# Fitting a helical minibinder to a peptidase domain

The starting design is a 68-residue minibinder whose three helices lie against a largely hydrophobic face of a peptidase S24/S26A/S26B/S26C domain-containing protein from unclassified Elusimicrobiota.

Target: MKVFRLEGSSMLPLFRPGQAVAVAPGRPGAGDCAVYVYGGRNLLHRVAEVCPGGAVFVDDAGRLEPHYVSWAEVRGTVLGGGPLAAGLPGLWYARLRRALYAANPFN

Starting binder: MSLLELVARLMAEVYGGEPEEEEEKLKRAFEKWLESLPPEERERVGEEFLEYFPELRENYRKVMNREQ

Binder helix 1 rests on the target's loop residues Pro13, Leu14 and Leu84 and its helical Tyr93 and Arg97. Helix 2 covers target Leu96, Ala99 and Leu100, while helix 3 gathers around target Trp92.

Every structure and binding outcome here comes from computation, and nothing has been measured. Each mutant carries edits to the binder and is compared with the current lead, initially the starting design.

## 1. Leu10→Tyr/Leu26→Val

Leu10 packs against target Pro13, Leu14 and Leu84, and Leu26 against Leu96. Is this mutant predicted to improve on the start?

Yes, greatly, and it becomes the current lead. Tyr10 keeps the leucine's partners and adds target Tyr93, while Val26 only grazes Leu96 and Leu100. Binder Leu3 and Leu6 also reach target Pro83. The larger ring plausibly bridges the target's loops and helix, though neither edit is tested alone.

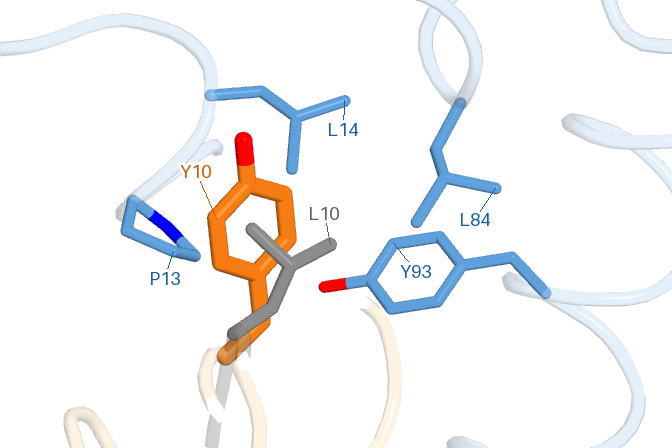
Leu10→Tyr beside target Pro13, Leu14, Leu84 and Tyr93, with the old side chain gray, the new one orange and target residues blue. Each close-up shows one of several predicted models, with close polar atoms joined by dashes; the text counts only contacts that most of the models share.

## 2. Leu6→Phe/Phe49→Met

Leu6 lies on target Pro83 and Leu84, and Phe49 on Trp92. What is the predicted consequence for binding?

It is sharply reduced, and no reliable pose emerges. A rigid ring may crowd the loop at position 6, but the two edits cannot be separated here.

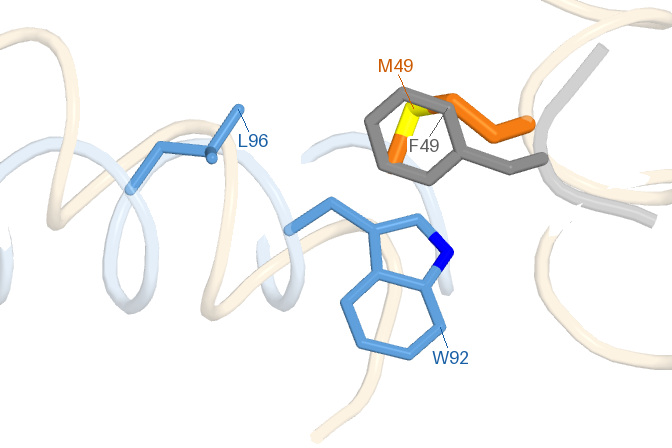
Phe49→Met near target Trp92 and Leu96, overlaid on the earlier pose.

## 3. Leu3→Tyr/Tyr15→His

Leu3 touches target Pro83 and Pro89. Tyr15 lies against Arg97 and Tyr101 and hydrogen-bonds to the arginine. Do these edits cost any predicted binding?

No, it holds about level, and the lead stays. Tyr3 adds target Leu84, whereas His15 only brushes Leu100 and Tyr101. Gains and losses may cancel.

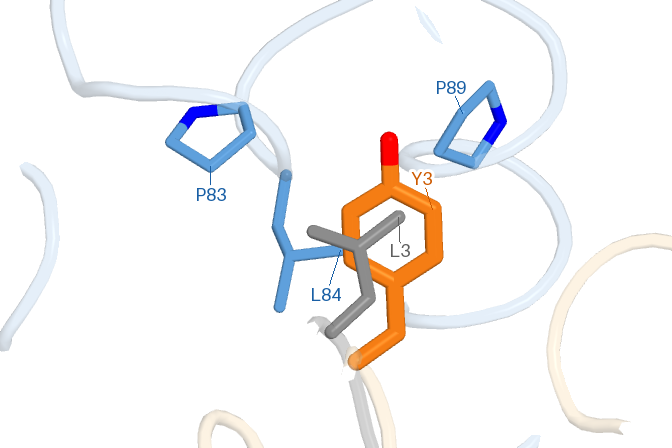
Leu3→Tyr with target Pro83, Leu84 and Pro89.

## 4. Glu22→Val/Lys25→Arg

Both old residues hydrogen-bond to target Tyr101, and Lys25 also lies along Leu100. Does the mutant show enhanced predicted affinity?

No, it is greatly diminished. The binder shifts, both new side chains settle on target Phe106, and helix 1 loses contacts with Pro83, Leu84 and Leu96. The hydrogen bonds may have helped hold the binder in register.

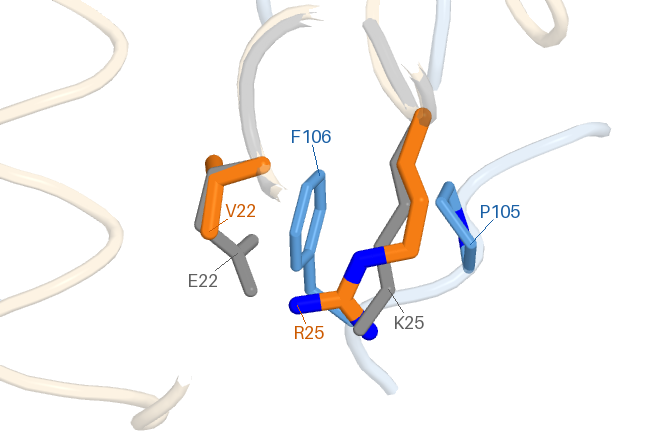
Glu22→Val/Lys25→Arg near target Pro105 and Phe106, with the old binder laid onto the new pose.

## 5. Met11→Tyr/Glu48→Trp

Met11 nestles among target Leu96, Arg97 and Leu100, while Glu48 just reaches Leu88. Is this a predicted improvement?

No, it is a long step backward, with no dependable pose. Flexible methionine may fit where a stiff ring cannot, although the bulky tryptophan could also be responsible.

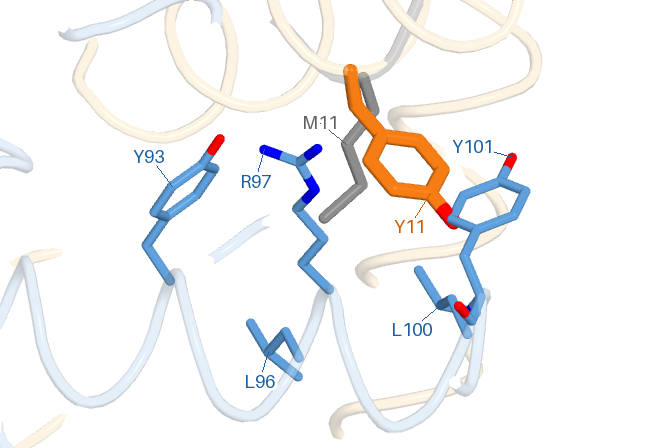
Met11→Tyr amid target Tyr93, Leu96, Arg97 and Leu100, overlaid on the earlier pose.

## 6. Val7→Ile/Phe49→Met

Val7 sits against target Leu84 and Tyr93, and Phe49 against Trp92. How does modelled binding respond?

It is enhanced, and this mutant becomes the lead. Both replacements keep the same partners, and binder Met11 gains target Tyr101. Isoleucine's extra carbon may fill the space more snugly. Since Met49 is accepted here, Leu6→Phe looks the likelier problem in mutant 2.

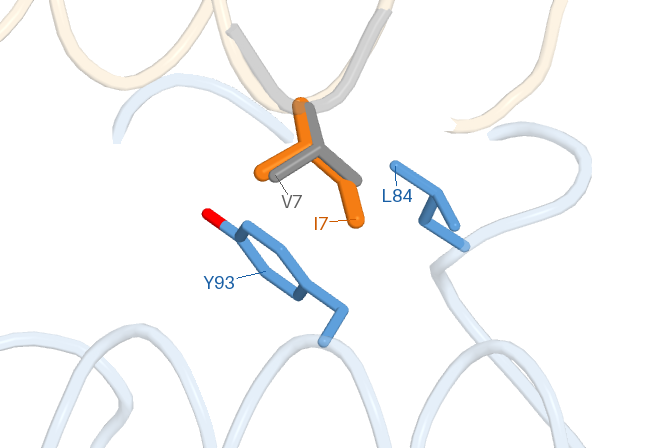
Val7→Ile with target Leu84 and Tyr93.

## 7. Tyr10→Leu/Tyr15→Leu

Tyr10 spans target Pro13, Leu14, Leu84 and Tyr93, while Tyr15 engages Arg97 and Tyr101. Is there a predicted cost?

Yes, a large one. The pose shifts, Leu10 keeps only target Pro13, and Leu15 finds no steady partner. Binder Glu22 also loses its bond to target Tyr101. Leucine probably lacks the reach and flat surface of these rings.

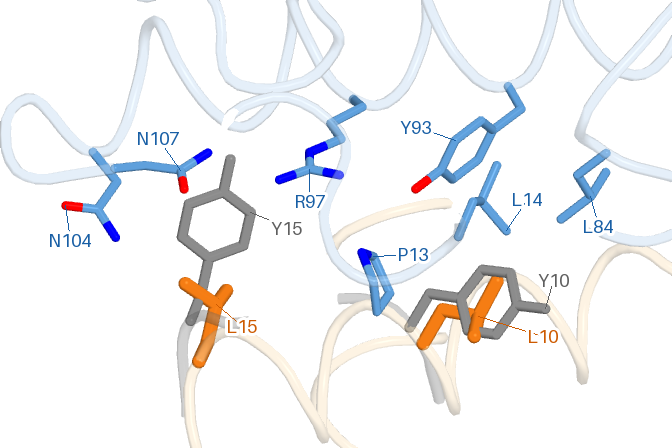
Tyr10→Leu/Tyr15→Leu with target Pro13, Leu14, Leu84, Tyr93 and Arg97.

## 8. Tyr15→Leu/Val26→Ile

Tyr15 rests on target Arg97 and Tyr101, and Val26 skims Leu96 and Leu100. Is affinity expected to rise?

No, it falls steeply. Ile26 packs more fully on those leucines, but the binder shifts, carrying Leu15 to target Trp92. Binder Glu13 loses target Pro13 and a salt bridge to target Arg16. Both Leu15 mutants move, suggesting that the ring helps set the pose.

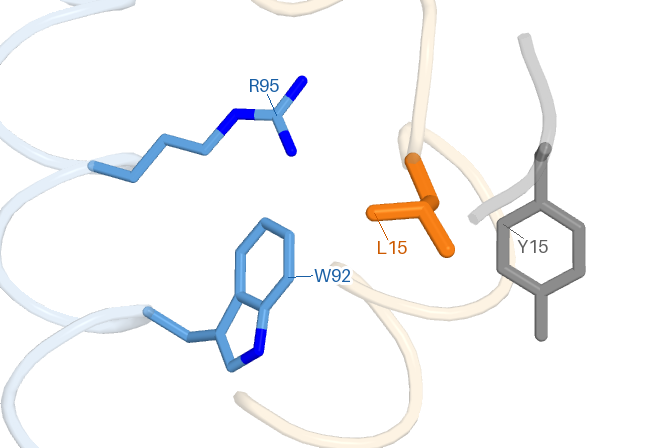
Tyr15→Leu near target Trp92 and Arg95, with the old binder laid onto the new pose.

## 9. Glu22→Asp/Ser36→Leu

Glu22 hydrogen-bonds to target Tyr101, while Ser36 has no consistent target contact. Does the prediction favor this mutant over the lead?

No, it fares far worse and has no trustworthy pose. Aspartate keeps the charge but is a carbon shorter, perhaps too short for the bond. An effect of Leu36 remains possible.

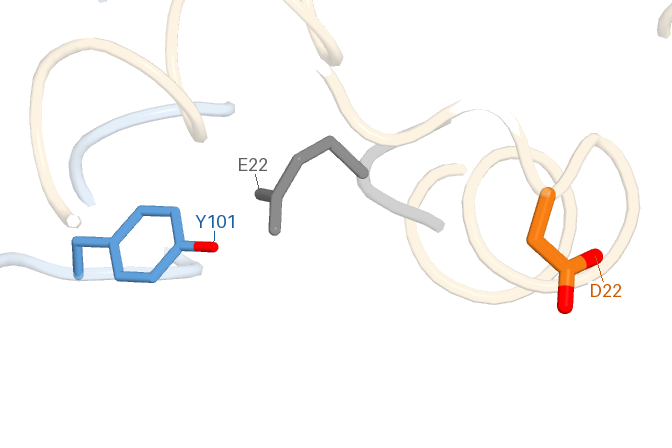
Glu22→Asp near target Tyr101, overlaid on the earlier pose.

## 10. Glu22→Phe/Tyr52→Lys

Glu22 bonds to target Tyr101, and Tyr52 covers Leu88 and Pro89. What happens to computed binding?

It is much reduced. Phe22 lies on target Leu100 but cannot make the hydrogen bond, and Lys52 retains only Pro89. Each edit probably mismatches its site, putting a nonpolar ring by a hydroxyl and a charge by a hydrophobic patch.

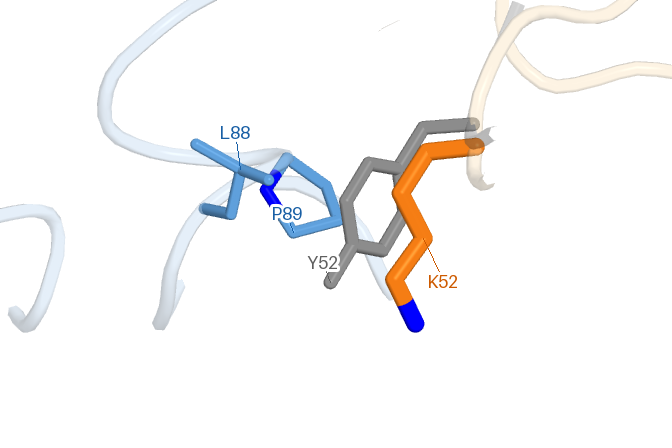
Tyr52→Lys with target Leu88 and Pro89.

## 11. Tyr10→His/Val45→Ala

Tyr10 contacts target Pro13, Leu14, Leu84 and Tyr93, and Val45 touches Trp92. Is any predicted binding given up?

Yes, binding is lost. His10 misses target Leu84, and Ala45 makes no lasting contact. The smaller, more polar ring may cover the hydrophobic loops less well, though both edits remove packing.

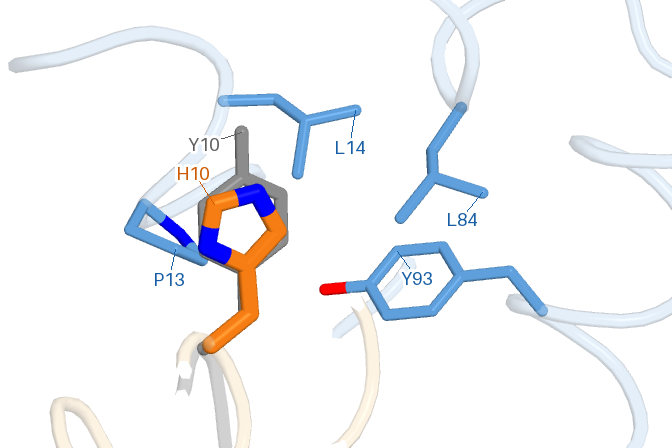
Tyr10→His with target Pro13, Leu14, Leu84 and Tyr93.

## 12. Val45→Asn/Glu48→Met

Val45 meets target Trp92, and Glu48 now packs against Leu88. Is modelled affinity higher than the lead's?

No, it is comparable, so the lead stays. Asn45 lets go of Trp92 and Met48 keeps Leu88, while binder Phe30 and Phe53 pick up target Trp92 and Pro89, respectively. Val45's contact seems replaceable, which points toward His10 as the main trouble in mutant 11.

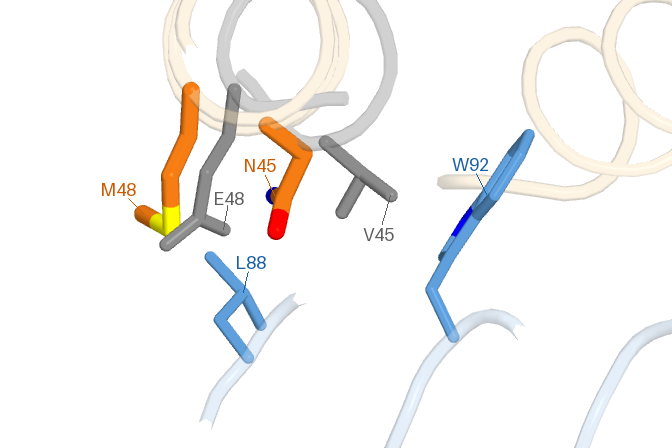
Val45→Asn/Glu48→Met with target Leu88 and Trp92.

## 13. Tyr10→Met/Tyr15→Pro

Tyr10 bridges the target's loops and Tyr93, while Tyr15 holds Arg97 and Tyr101. Is the mutant predicted to be an improvement?

No, it is a step backward. The binder adopts a different pose, with Met10 on target Leu96 and Pro15 making no steady contact. Removing both rings probably unseats helix 1, and proline may also distort its end.

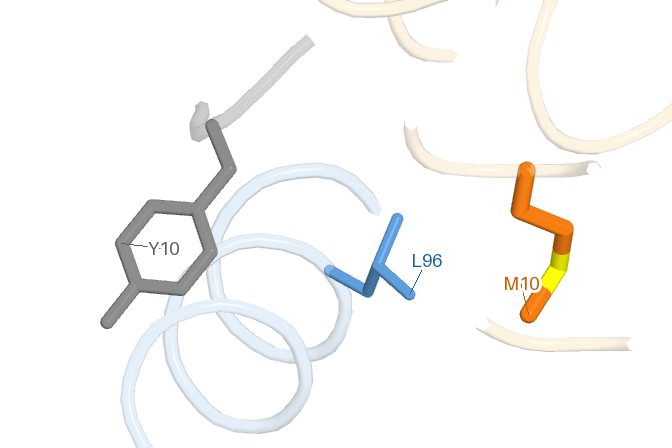
Tyr10→Met near target Leu96, with the old binder laid onto the new pose.

## 14. Glu22→Asp/Tyr52→His

Glu22 reaches target Tyr101, and Tyr52 lies over Leu88 and Pro89. What is the expected effect on binding?

It drops sharply, and the binder finds no convincing pose. Both Asp22 mutants behave this way, strengthening the suspicion that length matters there. Histidine may also cover its patch poorly.

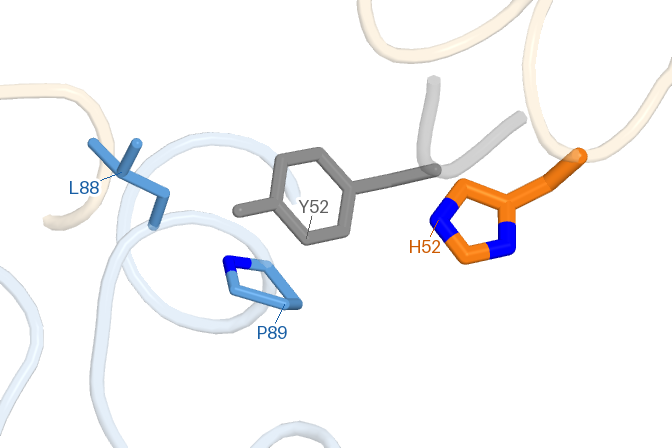
Tyr52→His near target Leu88 and Pro89, overlaid on the earlier pose.

## 15. Tyr15→Phe/Trp33→Phe

Tyr15 packs against target Arg97 and Tyr101, hydrogen-bonding to the former, and Trp33 touches Trp92. Do these edits carry a predicted cost?

No, the mutant gains binding and becomes the lead. Phe15 gives up the hydrogen bond, keeps both partners and adds target Asn107. Phe33 has no regular target contact. The ring at position 15 seems to matter more than the hydroxyl, though either edit could supply the gain.

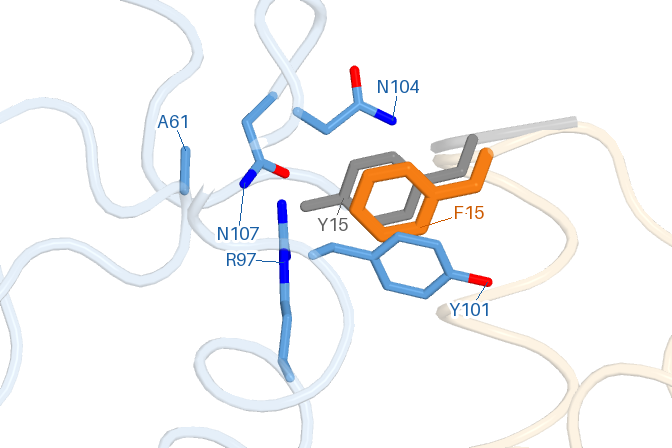
Tyr15→Phe with target Arg97, Tyr101, Asn104 and Asn107.

## 16. Leu6→Tyr/Tyr10→Trp

Leu6 contacts target Pro83 and Leu84, and Tyr10 shares Leu84 while reaching Pro13, Leu14 and Tyr93. Is predicted affinity enhanced?

No, it is severely diminished, and the pose is uncertain. Enlarging two side chains one turn apart may overfill the site. This echoes mutant 2, which also has a ring at position 6.

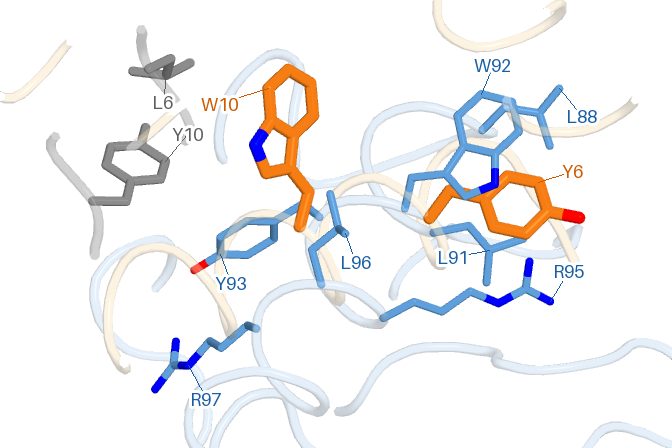
Leu6→Tyr/Tyr10→Trp near target Leu88, Trp92, Tyr93 and Leu96, overlaid on the earlier pose.

## 17. Lys25→Arg/Met49→Tyr

Lys25 lies along target Leu100 and bonds to Tyr101, while Met49 rests on Trp92. Does the model rate this above the lead?

No, far below. Tyr49 still meets Trp92, but Arg25 has no stable partner. Arginine's broad tip may not fit where lysine's does, and Tyr49 may bring a hydroxyl into nonpolar surroundings.

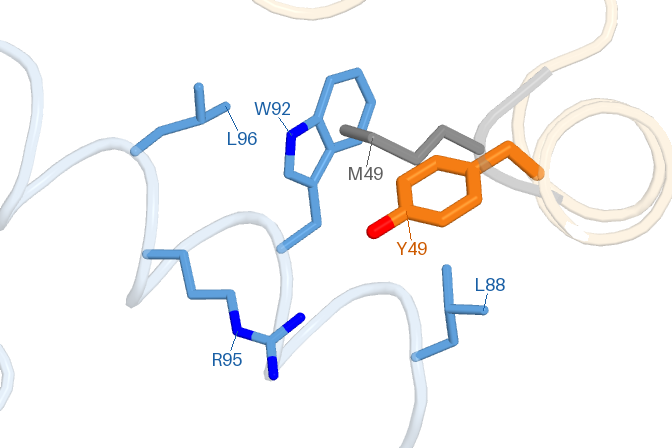
Met49→Tyr with target Leu88, Trp92, Arg95 and Leu96.

## 18. Lys25→Glu/Glu48→Lys

Lys25 engages target Leu100 and Tyr101, and Glu48 leans on Leu88. What do these charge reversals mean for predicted binding?

It is reduced. Lys48 keeps Leu88, but Glu25 scarcely reaches Leu100, and both binder Glu22 and position 25 lose their bonds to target Tyr101. Repulsion between the neighboring glutamates may disrupt that arrangement.

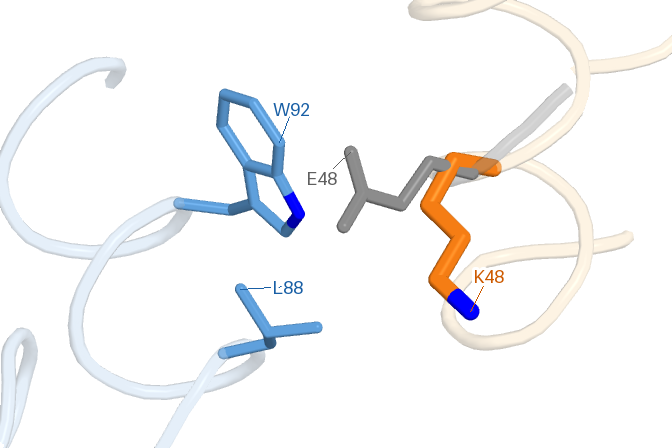
Glu48→Lys with target Leu88 and Trp92.

## 19. Leu6→Met/Met49→Gln

Leu6 sits on target Pro83 and Leu84, and Met49 on Trp92. Is there a price in computed binding?

Yes, a heavy one. Both replacements keep the same partners, so the contacts do not explain it. Burying glutamine's polar amide, or losing leucine's branched shape, might be costly.

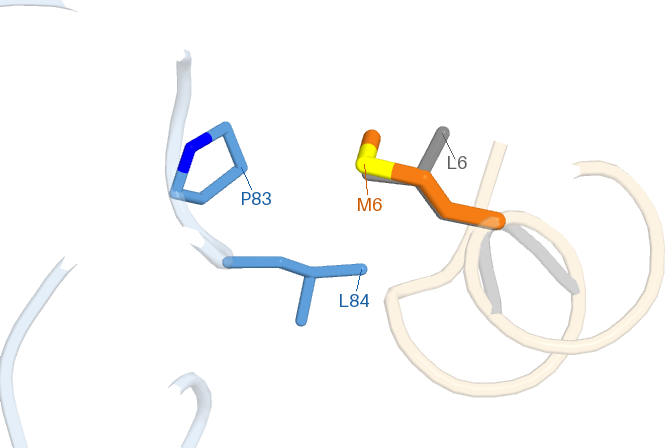
Leu6→Met with target Pro83 and Leu84.

## The resulting design

The best design is mutant 15, predicted to bind far better than the start and with a confidently modelled interface. It carries Val7→Ile/Leu10→Tyr/Tyr15→Phe/Leu26→Val/Trp33→Phe/Phe49→Met.

Final binder: MSLLELIARYMAEVFGGEPEEEEEKVKRAFEKFLESLPPEERERVGEEMLEYFPELRENYRKVMNREQ

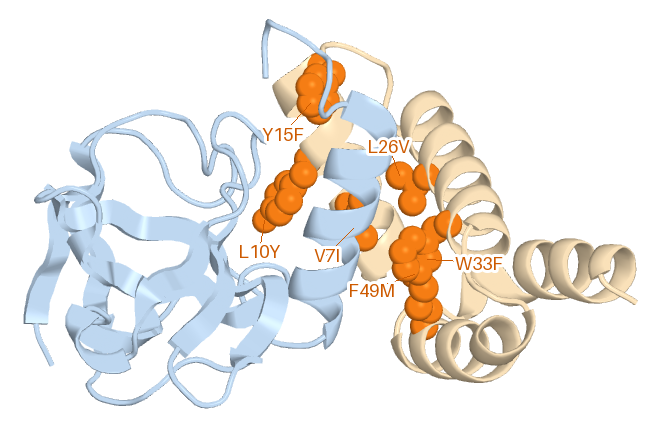
The whole final complex, with the target pale blue, the binder pale orange and side chains that differ from the start as orange spheres.

## What this target wants

Because the edits come in pairs, preferences at single positions remain inferences. Along binder helix 1, the predictions favor closely fitted hydrophobic side chains: Leu6 and Ile7 by target Leu84, Tyr10 between the target's loops and Tyr93, flexible Met11 against its helix, and an aromatic ring at position 15 over its Arg97 and Tyr101.

On helix 2, they favor keeping Glu22 and Lys25 as hydrogen-bond partners for target Tyr101. On helix 3, they favor Met49 against target Trp92 and Tyr52 over Leu88 and Pro89. Binder positions 3, 45 and 48 appear more forgiving.

The predictions discourage rings at binder positions 6 and 11, replacing Tyr10 or Tyr52, leucine or proline at 15, and tyrosine or glutamine at 49. They also warn against swaps at 22 and 25, even those that preserve the charge.